A binder for this ferredoxin target has to cover aromatic and aliphatic side chains while accommodating the backbone groups, amides and acids that lie among them. Burying nonpolar surface is generally favorable, but a polar group stripped of water needs a new partner.

Target sequence: MSVKLQPNMMQNAYDIKICEDYWAYDNESYYIAHVETVCEKYKISPQLLFETIGECFAYLDDVRCEYCGYVCPLQIPADIPYMRSKDSWCCEVCEHAVWREHNHR

Starting binder sequence: MTVKEALEKLDELYNGLVSEELIEESLEELADFFEEIAEEAEGEDKEEAEEIAEALRKLRKYKIYSSKSSDLRATIVKGIFFLYFYFDQ

The predicted pose of the binder on its target:
Amino acid sequence: MSVKLQPNMMQNAYDIKICEDYWAYDNESYYIAHVETVCEKYKISPQLLFETIGECFAYLDDVRCEYCGYVCPLQIPADIPYMRSKDSWCCEVCEHAVWREHNHR
Amino acid sequence: MTVKEALEKLDELYNGLVSEELIEESLEELADFFEEIAEEAEGEDKEEAEEIAEALRKLRKYKIYSSKSSDLRATIVKGIFFLYFYFDQ
Repeated sequence: MSVKLQPNMMQNAYDIKICEDYWAYDNESYYIAHVETVCEKYKISPQLLFETIGECFAYLDDVRCEYCGYVCPLQIPADIPYMRSKDSWCCEVCEHAVWREHNHR
Repeated sequence: MTVKEALEKLDELYNGLVSEELIEESLEELADFFEEIAEEAEGEDKEEAEEIAEALRKLRKYKIYSSKSSDLRATIVKGIFFLYFYFDQ
């Protein structure tokens, strides 16, 4: 898994490791079992985990918008195999711009 | 349905472990559960629970529930986060 993380400037190295482990999805475990494993490792509540990962921007830098080259943002771990299965991807900004060009006369 | 049962069902749906025959029933049961929460909740919790219930019903109505569907899994994770926060699990 080559997920890239851009932490919030207030996050320390401990927070970054939590995010790394959250995004290191194991295909053999259930999602909740994965959450519980990370929580137990760092002795944190699920609520604190969810708050911590919410402050960290996760993305793929090897999946790029076909028009502008912007990196592929991730919302959930399942997005990784989903986005990598695609031949191409158009980000929301470029998709909207293409729509406006066709409809703006 | 209990919170534990709802979490188990959401997790099974996330991992694609629910048979095709039971997916629609599971989505409807979960939507009803979140709607019951919304009836007792207030403010932002009420609005979020209503939103989750509506999303689950739309997934059932438009049959957007294949194991590879990003919409299904995003809705499932949103539901899981909500239950942890609302019930202080």

The 89-residue minibinder meets the target mainly through its first and fourth helices. All effects on binding described here, like the structures themselves, are computed predictions and not laboratory measurements. Each variant is built on, and compared with, the best design so far.

## Variant 1: I80M

I80M, in helix 4, is predicted to impair binding and is dropped. The isoleucine rests against target Y31 and I32, whereas the methionine variant cannot be placed reliably on the target. A branched, less flexible side chain may suit this spot better.

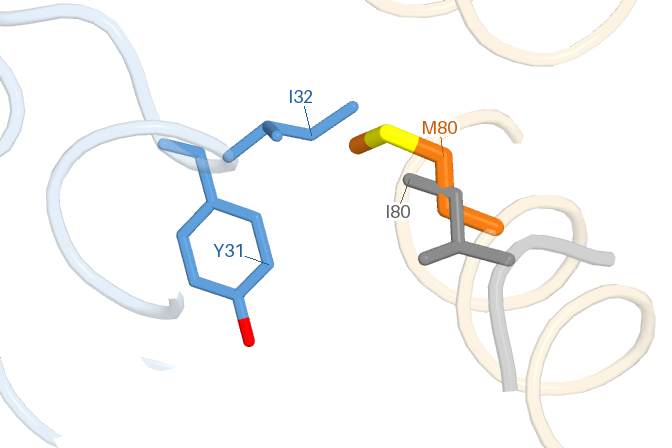
Binder mutation I80M with target Y31 and I32, showing the old side chain in gray, the new one in orange and target residues in blue. Throughout, dashed lines are the polar contacts of just the one model drawn; only those that persist from model to model count as bonds in the text.

## Variant 2: F81Q

F81Q is predicted to be helpful and is carried forward. On helix 4, phenylalanine touches target F50 and I53, while glutamine reaches only F50. Reduced contact does not explain a gain, but the position may prefer a smaller or more polar group.

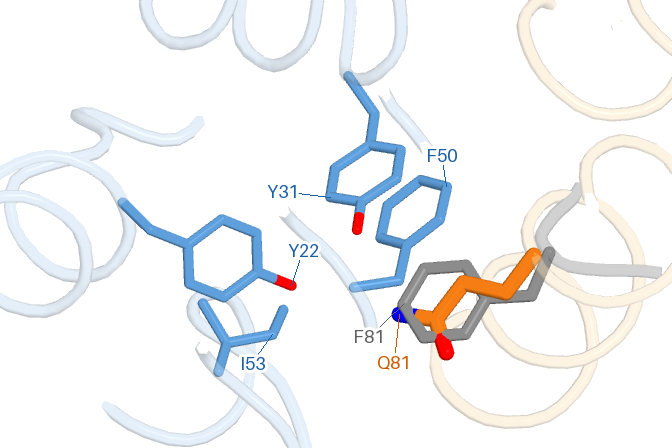
Binder F81Q with target Y22, Y31, F50 and I53.

## Variant 3: A74R

A74R is predicted to improve binding, and it joins the design. The helix 4 alanine only grazes target Q75 and I76. Arginine lies against both and forms a salt bridge with target D79, so its length and charge probably both contribute.

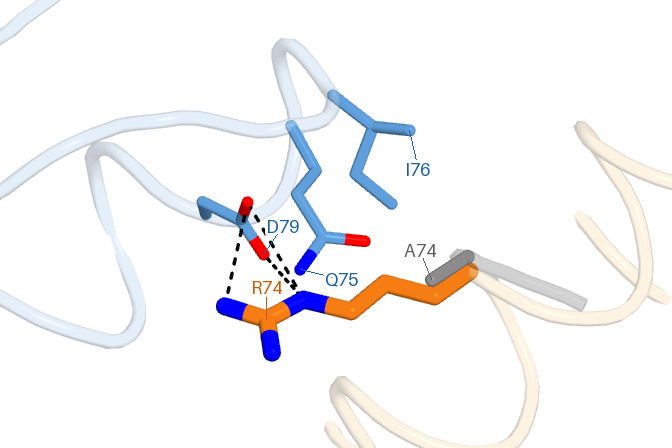
Binder A74R beside target Q75, I76 and D79.

## Variant 4: D11S

In helix 1, D11S is predicted to be harmful, so aspartate stays. Both residues touch target I32 and hydrogen bond to the backbone of Y31 and I32, but serine loses contact with target Y30. A new hydrogen bond from binder N15 to target Y25 does not compensate. Target Y31 and I32 begin a helix, where a negative charge may be favored over a hydroxyl.

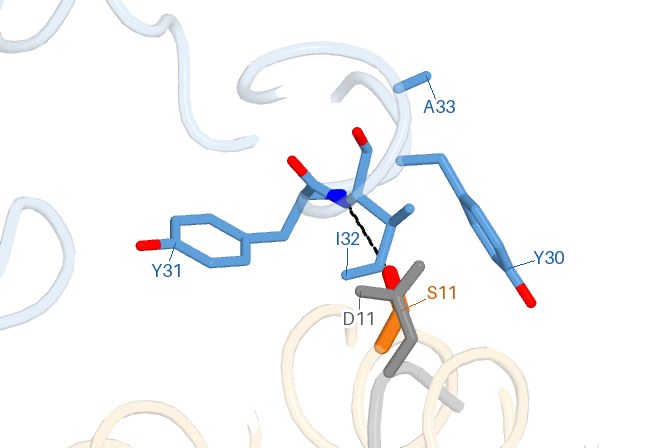
Binder D11S with target Y30, Y31, I32 and A33.

## Variant 5: N15D

N15D is predicted to be tolerated, with essentially no change, and is not adopted. This helix 1 position still touches target Y30 but loses its hydrogen bond to the target S29 backbone. The bond from binder Y14 to target N27 also disappears, suggesting that neither is critical.

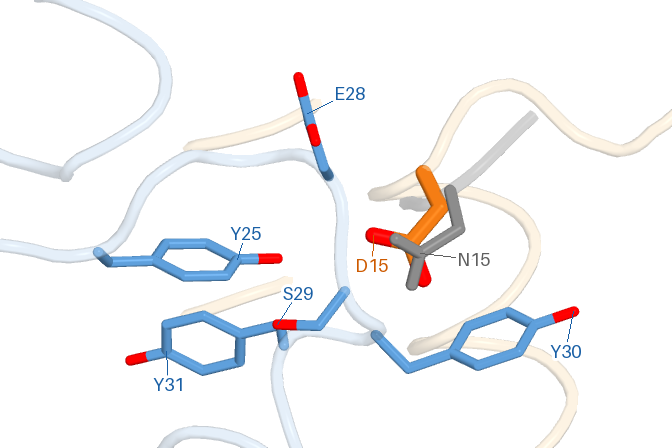
Binder N15D near target Y25, S29 and Y30.

## Variant 6: Y84A

Y84A is predicted to be very damaging and is discarded. The helix 4 tyrosine covers target P46 and F50. Alanine retains the F50 contact and a backbone hydrogen bond to target Q47 but no longer reaches P46, which points to the surface buried by the ring as important.

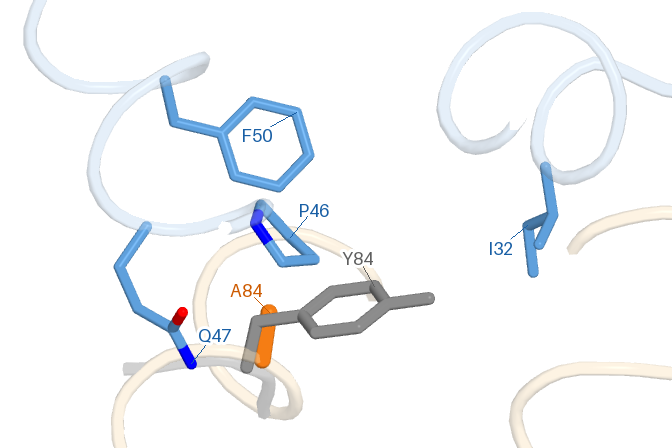
Binder Y84A with target P46, Q47 and F50.

## Variant 7: V77F

V77F is predicted to impair binding severely, and valine remains in helix 4. Phenylalanine adds target P77 to the existing contacts with Y31 and I76. Elsewhere, binder R74 gains a hydrogen bond to target Q75 and binder Y84 meets target V35, but hydrogen bonds to target S29 and Q47 are lost. The larger ring plausibly shifts how the binder sits.

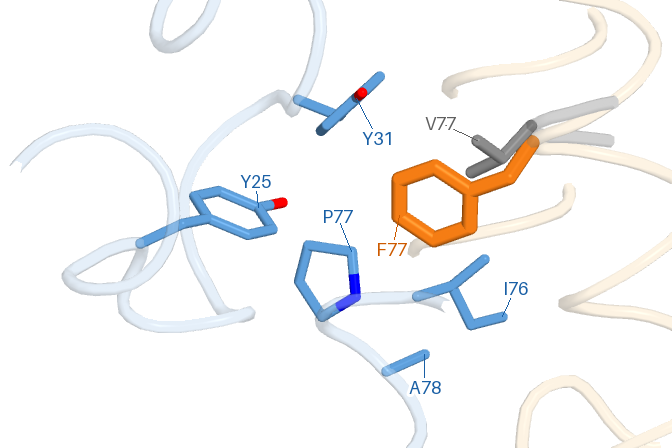
Binder V77F among target Y31, I76 and P77.

## Variant 8: D11W

The prediction for D11W is that it is highly harmful, and it is set aside. Aspartate fits against target Y30 and I32 and bonds to the backbone of Y31 and I32; with tryptophan, no dependable binding arrangement emerges. The indole is probably too bulky and cannot accept hydrogen bonds as a carboxylate does.

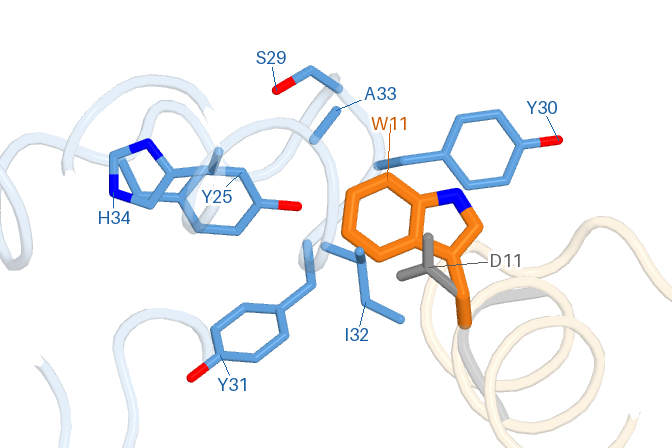
Binder D11W laid onto the earlier design's pose, with target Y30, Y31 and I32.

## Variant 9: Y84L/Q89L

Together, Y84L/Q89L are predicted to be strongly damaging, and neither is kept. Binder L84 still contacts target P46 and F50 but loses the backbone hydrogen bond to Q47. At the binder's terminus, position 89 trades a glancing contact with target Q47 for one with P46. Binder Q81 gains a hydrogen bond to target Y31, while binder Y14 loses its bond to target N27 and binder F85 leaves target F50. Variant 6 makes the missing tyrosine a likely cause, though the two mutations are not separated.

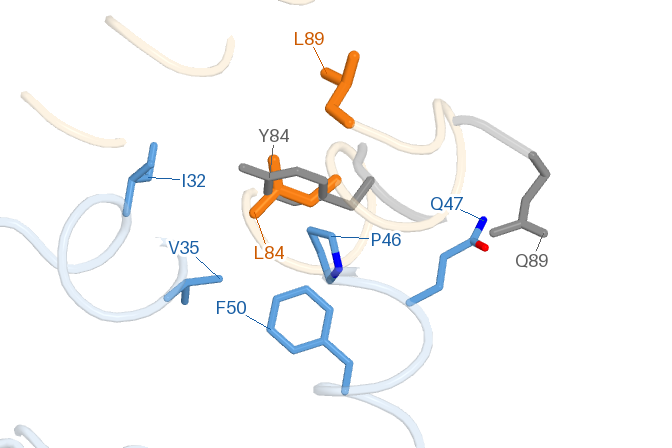
Binder Y84L/Q89L with target P46, Q47 and F50.

## Variant 10: R73V

R73V, in helix 4, is predicted to impair binding greatly, so arginine is retained. Arginine contacts target A78, and valine contacts both A78 and I76. These contacts do not explain the loss; the missing positive charge or valine's weaker helix preference could contribute.

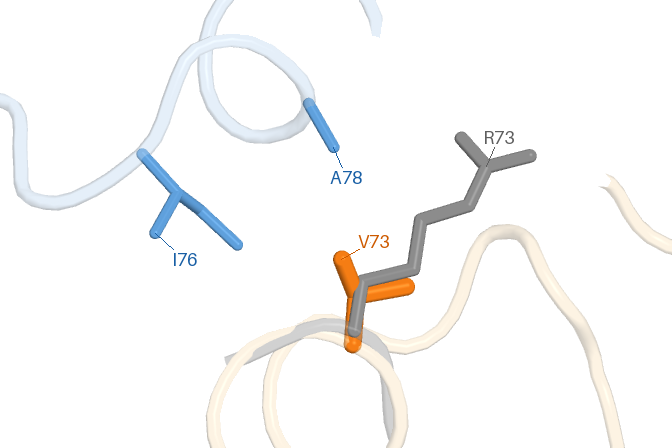
Binder R73V beside target I76 and A78.

## Variant 11: L22Y

L22Y is predicted to be advantageous and gives the new best design so far. Neither residue at this helix 2 position makes lasting contact with the target. Binder N15 loses its bond to the target S29 backbone, and binder L17 leaves target Y30. The contacts leave the gain unexplained, and it may be indirect.

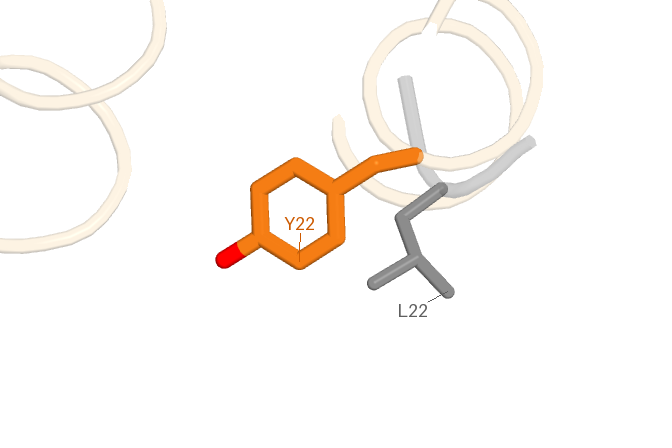
Binder L22Y, with no target residue near enough to be drawn.

## Variant 12: Q81L

Q81L is predicted to be harmful, and glutamine stays. Both side chains lie against target F50. Since leucine and phenylalanine each fare worse than glutamine, polarity seems more useful here than added hydrophobicity.

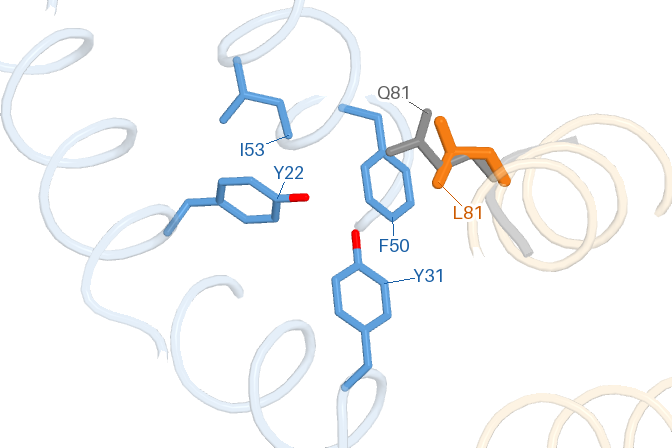
Binder Q81L with target Y22, Y31, F50 and I53.

## Variant 13: I80L/F85N

The helix 4 pair I80L/F85N is predicted to impair binding and is not kept. Leucine preserves the contacts with target Y31 and I32. Phenylalanine covers target Q47, F50 and E51, whereas asparagine merely brushes the first two. Binder L7 and Y14 also lose their packing against target I32 and A78, respectively. Either mutation could be responsible.

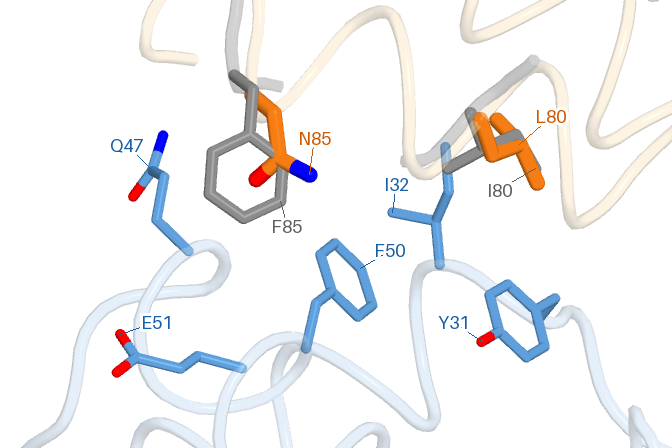
Binder I80L/F85N with target Y31, I32, Q47, F50 and E51.

## Variant 14: Y14M/R73L

Y14M/R73L is predicted to be damaging, so both original residues remain. The helix 1 tyrosine contacts target Y25, Y31 and A78 and hydrogen bonds to N27; methionine keeps only Y31. Binder L73 skims target I76 and A78, where arginine sits against A78. Both positions lose packing, and their shares cannot be told apart.

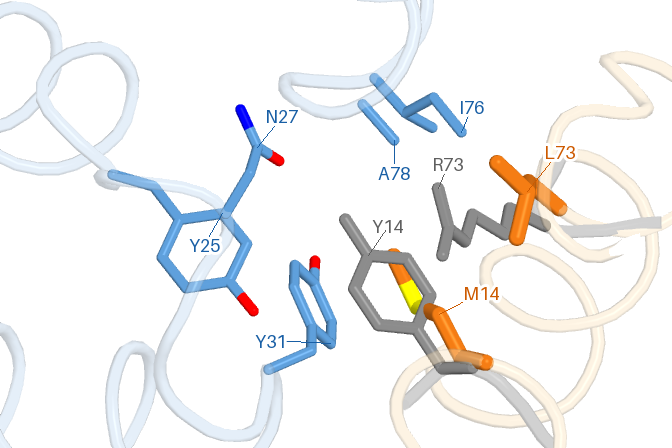
Binder Y14M/R73L with target Y25, N27, Y31, I76 and A78.

## Variant 15: Q81D

Q81D is predicted to be very harmful and is rejected. Aspartate, like glutamine, touches target F50, so the contacts give no reason. A shorter, charged group may be costly to remove from water beside this ring.

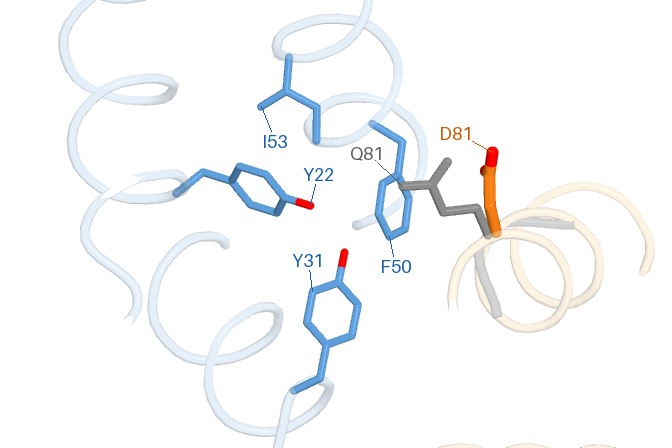
Binder Q81D with target Y22, Y31, F50 and I53.

## Variant 16: L7F/I76A

L7F/I76A is predicted to improve binding, and both mutations are kept. In helix 1, phenylalanine takes over leucine's contact with target I32, while binder position 76 in helix 4 has no persistent target contact before or after. Binder E12 now touches and hydrogen bonds to target Y30, and binder Q81 bonds to target Y31. The helices may settle differently, but neither mutation can be credited alone.

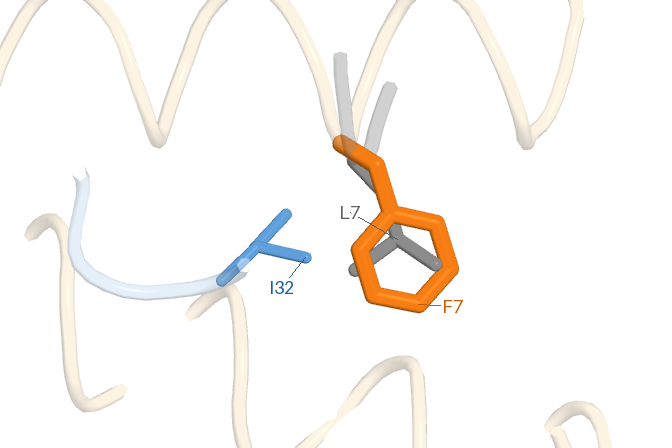
Binder L7F beside target I32.

## The resulting design

The best design overall carries L7F/L22Y/A74R/I76A/F81Q. It is predicted to bind far better than the start, and its interface is modelled with confidence.

Final sequence: MTVKEAFEKLDELYNGLVSEEYIEESLEELADFFEEIAEEAEGEDKEEAEEIAEALRKLRKYKIYSSKSSDLRRTAVKGIQFLYFYFDQ

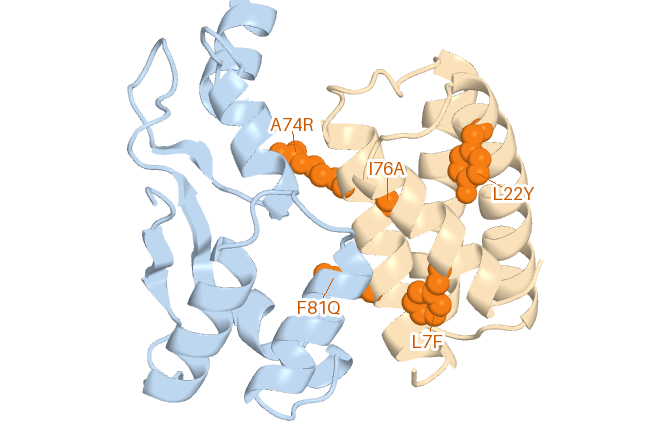
The whole final complex, with the target in pale blue, the binder in pale orange and side chains that differ from the start as orange spheres.

The predictions favor a binder that covers two nonpolar patches. Around target Y31 and I32, that means a compact V77 and a branched I80, joined in the final design by aromatic F7 and Y14. Around target P46 and F50, it means a large ring at binder position 84, with F85 alongside. The support for F7, Y14 and F85 comes only from paired mutations.

The favored polar residues on the binder are aspartate at 11 for the target Y31 and I32 backbone, arginine at 74 for target D79, and neutral glutamine at 81 between target Y31 and F50. Arginine is also preferred to valine at binder position 73, although it is not among the final contacts. In the binder, the predictions argue against bulky rings at 11 and 77, trimming the side chain at 11 or 84, methionine at 80, and a hydrophobic or acidic residue at 81.